Scientist: The target is the proteolytic domain of Lon protease from Endomicrobium trichonymphae.

Target sequence: ENDVGVATGLAWTEVGGETLTIEVNKMGGKNSLVLTGKLGDVMKESAQAALTYVRSSSQKLKIDENMFSNTDFHVHVPEGAVPKDGPSAGIALATALASVCMNKPIKKKIAMTGEVTLRGRVLSIGGLKEKVLAAYREGITMILFPESNKKDLVDIPEDVIKKLQMIPVSHMDEVISLTIER

Starting minibinder: MTEEEIEEIEENYRRLLEFIIGTIIRYLQGEDDDFDEEEIINAIKNFLEQVRIFLRRRREAEQ

Co-folded model of the target and the binder:
Amino acid sequence: ENDVGVATGLAWTEVGGETLTIEVNKMGGKNSLVLTGKLGDVMKESAQAALTYVRSSSQKLKIDENMFSNTDFHVHVPEGAVPKDGPSAGIALATALASVCMNKPIKKKIAMTGEVTLRGRVLSIGGLKEKVLAAYREGITMILFPESNKKDLVDIPEDVIKKLQMIPVSHMDEVISLTIER
Amino acid sequence: MTEEEIEEIEENYRRLLEFIIGTIIRYLQGEDDDFDEEEIINAIKNFLEQVRIFLRRRREAEQ
Repeated sequence: ENDVGVATGLAWTEVGGETLTIEVNKMGGKNSLVLTGKLGDVMKESAQAALTYVRSSSQKLKIDENMFSNTDFHVHVPEGAVPKDGPSAGIALATALASVCMNKPIKKKIAMTGEVTLRGRVLSIGGLKEKVLAAYREGITMILFPESNKKDLVDIPEDVIKKLQMIPVSHMDEVISLTIER
Repeated sequence: MTEEEIEEIEENYRRLLEFIIGTIIRYLQGEDDDFDEEEIINAIKNFLEQVRIFLRRRREAEQ
């Protein structure tokens, strides 16, 4: 089932690629962002950048821009046994935050990787091969990845890539249009 | 290919095309400061490549 505020990111660790479940919830408050799940400083900064993109895009996303001053956000990554860090979950963080703010669910079987800028640009990442293999192992059918990583597709086994819809993206607006239900 | 897989592919193409068209319209109306002309062009190129990949895969499966 599709969930509001639940996105699948991709990570690359010393033991290989893995999927990351990113859960976001909102509640009444004073515009705070809390992060849990043994997240490193880079991922915490990515979450701030992702929230900035969502807030600054509120008109385009049809979100009441005034809601942010009365709302707290909590981002949780349930796999807290091993610390996670790095910028490549940025677009997944932004998607989960947008989903919560729009109150619209995110489609299942989609994974994504990419660093996000304040203006919603999607920047390249490392470890695309390992990330794609991990997503494939978990039953993902569509992967959103940075356009600037298209050259890395040659490293992925053909029998894996043929079973996936690999969609290069360059901006969060593309990501949201593909992943969040209407 | 299953019927479910075909429907998923069709929906993804529909969303990409709707995104492209909507972005072009907003850009021409001056309503989208966050999406520049280069991003629009790249989205069109990527959509065309997705269609090419799908058609190639169908030809290979039909041999």

Colleague: All structures and outcomes here are a model's predictions, plausible but untested by experiment.

Scientist: What does p.Tyr13Leu do in the binder's first helix?

Colleague: It makes the design far more likely to bind, by the model, and this variant becomes the baseline. Both tyrosine and leucine only graze target Gln165. Binder Ile9 now rests against that glutamine, while binder Gln50 loses contact with target Ile167. These small shifts don't explain so large a gain.

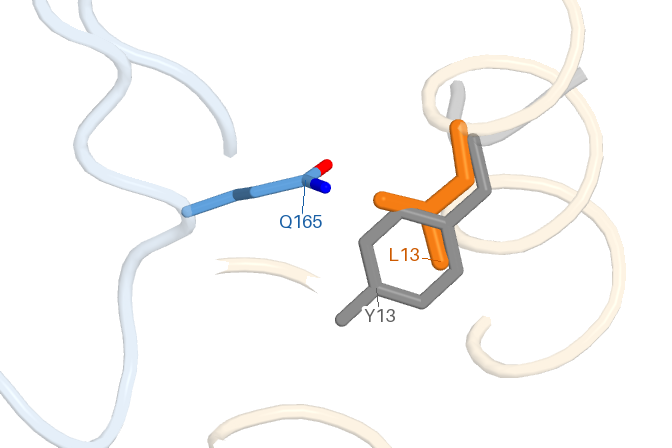
Binder p.Tyr13Leu beside target Gln165, with the old side chain gray, the new one orange and target residues blue. Only one of the repeated predictions is pictured each time, with dashes for its possible hydrogen bonds; the text counts only contacts that most of the models share.

Scientist: And p.Glu39Thr + p.Arg57Phe, in the second helix?

Colleague: Binding is predicted to be less likely, so neither is kept. Binder Glu39 has a salt bridge to target Arg121, whereas threonine just brushes target Ser170. Phenylalanine at 57 still lies against target Lys162 but cannot make arginine's hydrogen bonds to the target backbone at Ile161, Lys162 and Leu164. Either loss could be responsible.

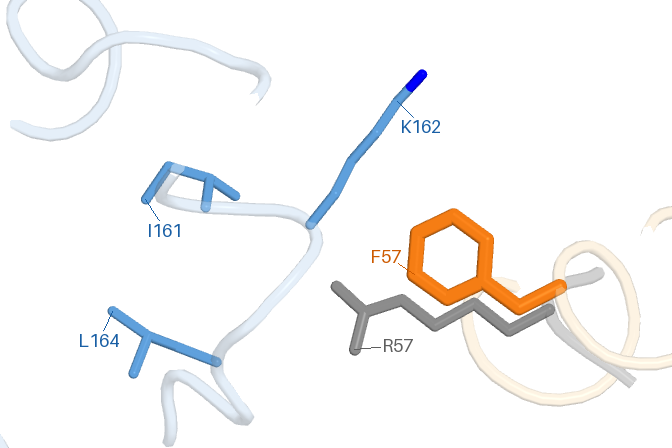
Binder p.Arg57Phe with target Ile161, Lys162 and Leu164.

Scientist: How does p.Ala43Leu fare, on that same helix?

Colleague: The model rates it more likely to bind, and it joins the baseline. Alanine hardly reaches target Glu174, while the longer leucine settles against it. That added packing probably outweighs what binder Arg57 loses: a hydrogen bond to the backbone of target Ile161 and packing against target Lys162.

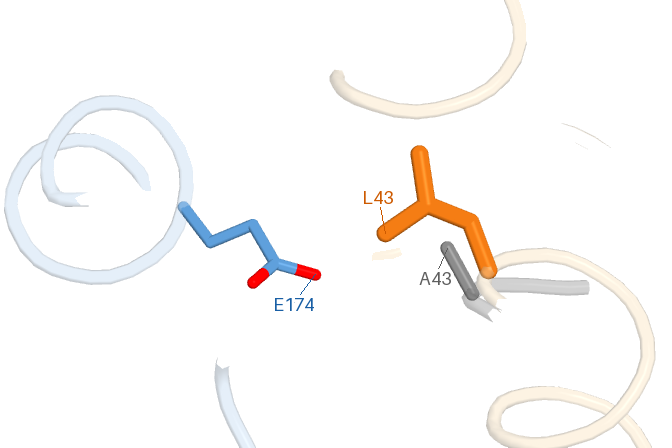
Binder p.Ala43Leu next to target Glu174.

Scientist: What about p.Asn46Asp, one turn along?

Colleague: The predicted chance of binding is about the same, so Asn46 stays. Its hydrogen bond to target Lys150 becomes a salt bridge, and contact with target Pro168 persists. But the new negative charge also sits near target Glu147, so attraction and repulsion may cancel.

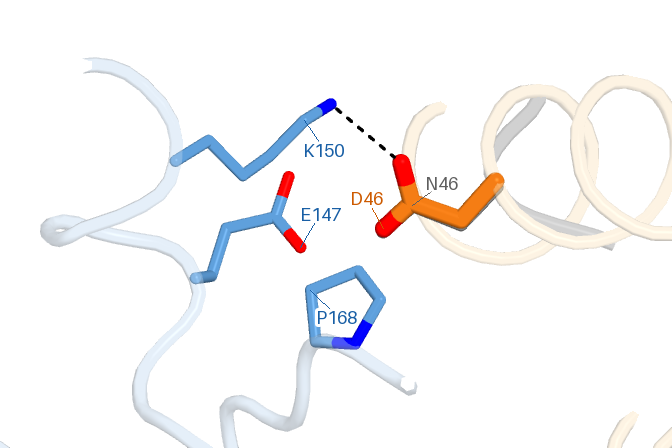
Binder p.Asn46Asp among target Glu147, Lys150 and Pro168.

Scientist: Suppose both helices change, with p.Leu16Met + p.Asn42Arg?

Colleague: That variant is more likely to bind, by the model, and both mutations carry forward. In the baseline, binder Leu16 only skims target Leu178; the flexible methionine nestles against hydrophobic target Ile167. Arginine at 42 lies against target Glu147, which asparagine scarcely reaches. Meanwhile, binder Glu39 trades its salt bridge with target Arg121 for a hydrogen bond to target Ser170. Closer packing may explain the gain, but neither mutation can be credited alone.

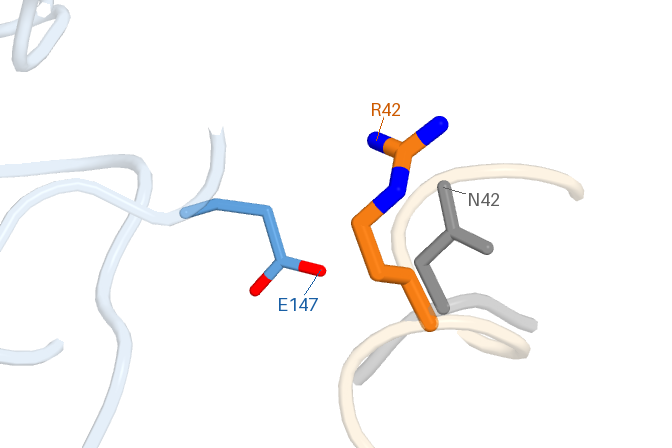
Binder p.Asn42Arg beside target Glu147.

Scientist: What happens with p.Arg15Thr in the first helix?

Colleague: Modelled binding is about as likely as before, and the baseline stands. Binder Arg15 hydrogen-bonds to the target backbone at Ser177 and Ile180, but sits near the target's positive Lys107 and Arg182. Threonine keeps contact with target Leu178 and leans on Ser177. Relief from repulsion may offset the lost bonds, which include one between binder Asn12 and target Lys107.

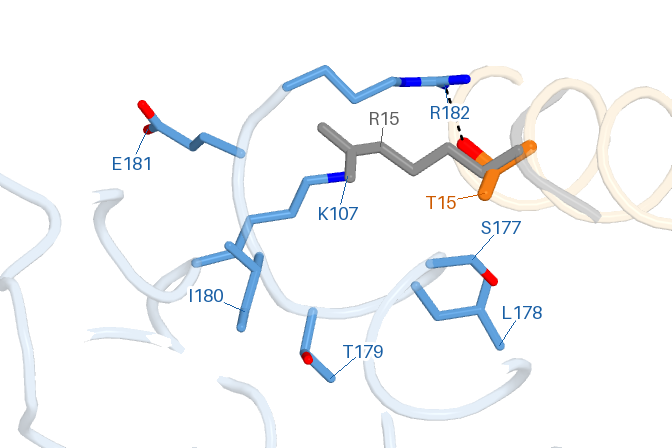
Binder p.Arg15Thr with target Lys107 and the stretch from Ser177 to Arg182.

Scientist: And p.Ile9Val, earlier in that helix?

Colleague: The model sees no real difference, so Ile9 remains. Both branched side chains rest against target Gln165, suggesting that isoleucine's extra carbon is dispensable.

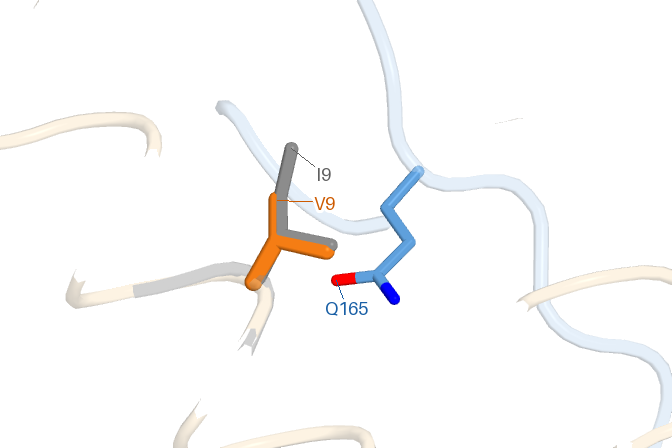
Binder p.Ile9Val next to target Gln165.

Scientist: What about its neighbor, with p.Glu8Tyr?

Colleague: It is predicted to be neither more nor less likely to bind, and isn't adopted. Binder Glu8 has no lasting target contact in the baseline. Tyrosine hydrogen-bonds to the backbone of target Lys108 and lies against target Met142. Why these additions bring no benefit is unclear.

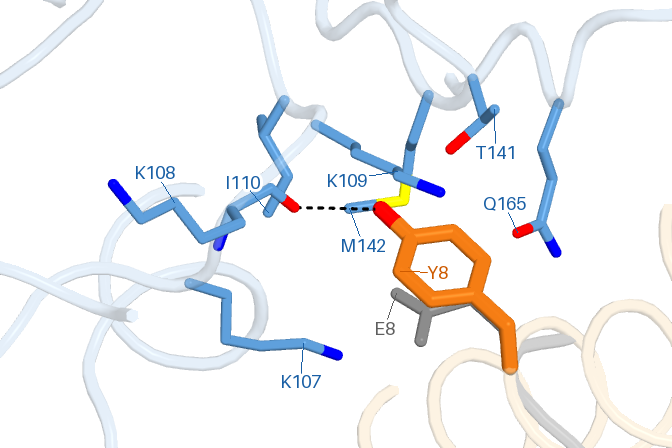
Binder p.Glu8Tyr near target Lys107 to Ile110, Thr141, Met142 and Gln165.

Scientist: How does p.Leu13Ala + p.Arg57Glu compare?

Colleague: This pair leaves the design less likely to bind, by the model, and is dropped. Alanine at 13 loses leucine's faint contact with target Gln165. Glutamate at 57 cannot donate arginine's hydrogen bond to the backbone of target Lys162, and hardly meets that lysine despite their opposite charges. Binder Arg14 also ends up near the like-charged target Arg182. The two mutations' effects can't be separated.

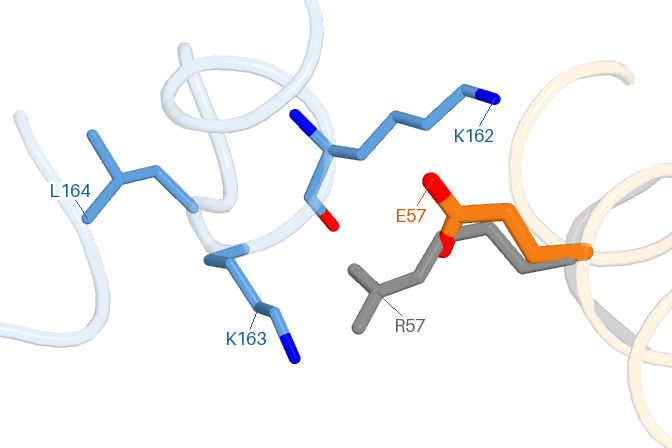
Binder p.Arg57Glu with target Lys162, Lys163 and Leu164.

Scientist: What does p.Glu18Lys do in the first helix?

Colleague: The predicted likelihood of binding holds steady, and Glu18 stays. Its salt bridge to target Arg182 disappears, and lysine finds no stable partner on the target. That bridge seems to contribute little, as is common for charge pairs exposed to water.

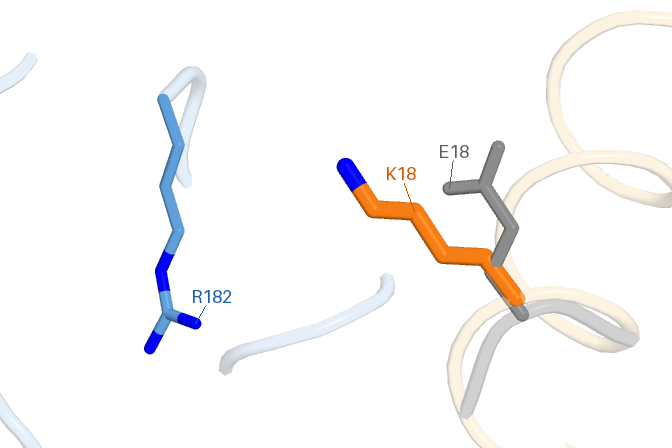
Binder p.Glu18Lys near target Arg182.

Scientist: And p.Glu60Phe, near the binder's C-terminus?

Colleague: By the model, it is about equally likely to bind, so the baseline is unchanged. Glutamate merely brushes target Lys162, and phenylalanine makes no persistent contact. The position is probably too peripheral for a ring to help.

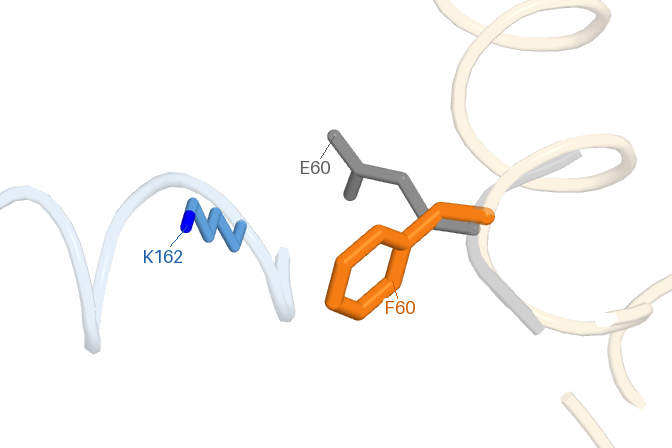
Binder p.Glu60Phe near target Lys162.

Scientist: Back in the first helix, what about p.Phe19Ile?

Colleague: The model makes binding less likely, so Phe19 is retained. Its ring spans Asp173, Glu174 and Ser177 on a target helix, while isoleucine covers only Asp173. Binder Arg15 picks up contact with Ser177, but binder Phe35 loses target Glu174, binder Asn46 loses its bond to target Lys150, and binder Arg26 nears the positive target Lys60. A broad, flat side chain seems to suit this patch, polar though it is.

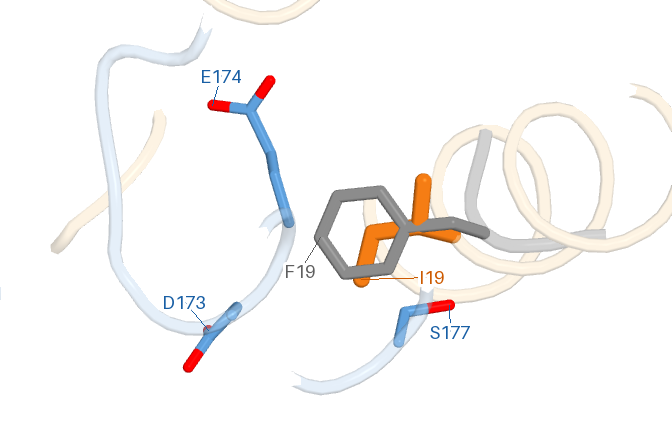
Binder p.Phe19Ile with target Asp173, Glu174 and Ser177.

Scientist: How does p.Asn12His fare, in the same helix?

Colleague: It is less likely to bind, according to the model, and is set aside. Like asparagine, histidine contacts target Met142 and hydrogen-bonds to target Gln165, but it lacks the bond to target Lys107. Binder Gln50 replaces binder Met16 against target Ile167, and binder Asn46 loses its bond to target Lys150. The bulkier ring may disturb how both helices sit.

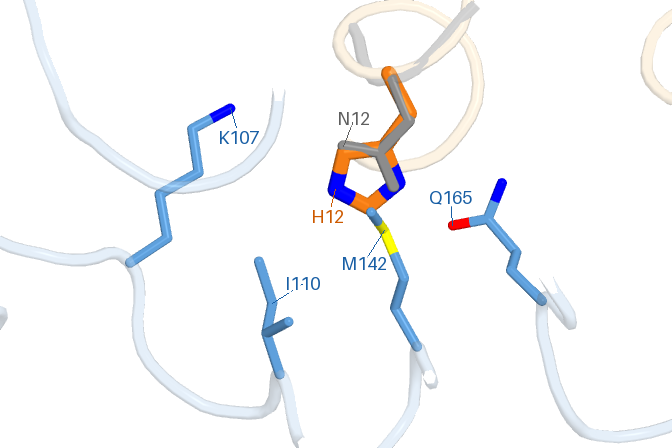
Binder p.Asn12His among target Lys107, Ile110, Met142 and Gln165.

Scientist: And p.Met16Val, a turn away?

Colleague: Binding becomes less likely in the prediction, so Met16 stays. Valine meets target Leu178 instead of Ile167 on the target strand, perhaps because it is short and branched. Binder Gln50 gains contact with Ile167, and binder Glu49 forms a salt bridge with target Lys150, apparently without compensating.

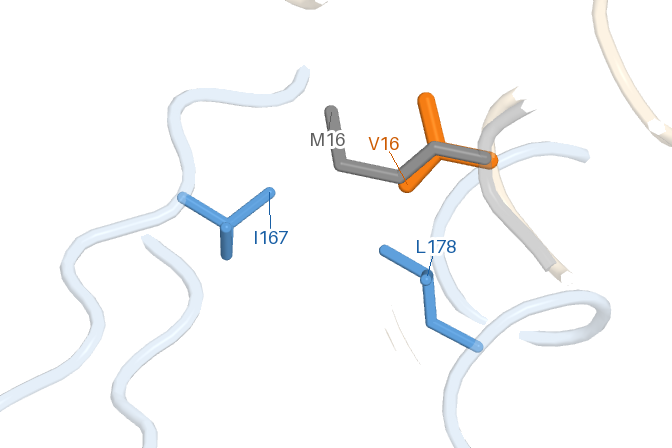
Binder p.Met16Val with target Ile167 and Leu178.

Scientist: What happens with p.Asn12Lys?

Colleague: The model finds it far less likely to bind, and Asn12 is kept. Lysine preserves the contacts with target Met142 and Gln165 and even reaches target Ile167. However, the hydrogen bond to target Lys107 is gone, as with histidine, and lysine's charged amine cannot accept one. Binder Ile9 also leaves target Gln165, and binder Arg14 approaches target Arg182. Added positive charge may deepen the penalty, though the contacts don't establish that.

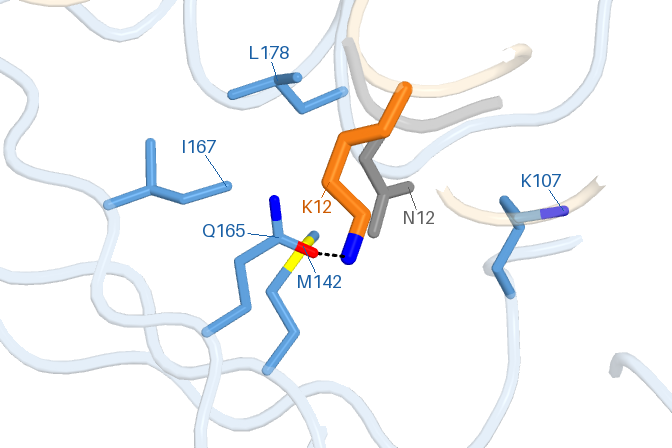
Binder p.Asn12Lys among target Lys107, Met142, Gln165, Ile167 and Leu178.

Scientist: Which design comes out best overall?

Colleague: The one carrying p.Tyr13Leu + p.Leu16Met + p.Asn42Arg + p.Ala43Leu. By the model, it is far more likely to bind than the starting design, and its interface is predicted with confidence.

Final sequence: MTEEEIEEIEENLRRMLEFIIGTIIRYLQGEDDDFDEEEIIRLIKNFLEQVRIFLRRRREAEQ

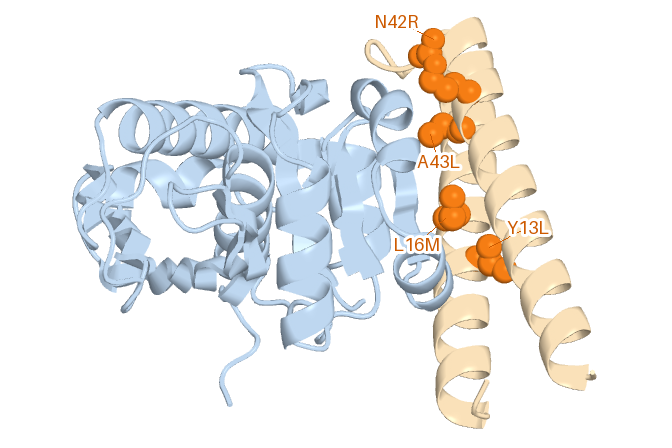
The final complex, with the target pale blue, the binder pale orange and the mutated side chains as orange spheres.

Scientist: So what does this target want from a binder?

Colleague: On the binder's first helix, the predictions favor a compact amide at 12 that bonds to both target Lys107 and Gln165, a flexible hydrophobic side chain at 16 reaching target Ile167, and an aromatic ring at 19 across the target helix. They strongly prefer leucine to tyrosine at 13, for unclear reasons.

On the second helix, they favor leucine at 43 against target Glu174. Arginine at 42 against target Glu147 and arginine at 57 bonding to the target backbone also look useful, though that evidence comes only from paired mutations.

The predictions argue against histidine or lysine at binder position 12, valine at 16 and isoleucine at 19. Binder positions 8, 9, 15, 18, 46 and 60 tolerate the mutations tried without benefiting, so an extra contact or salt bridge does not by itself make predicted binding more likely.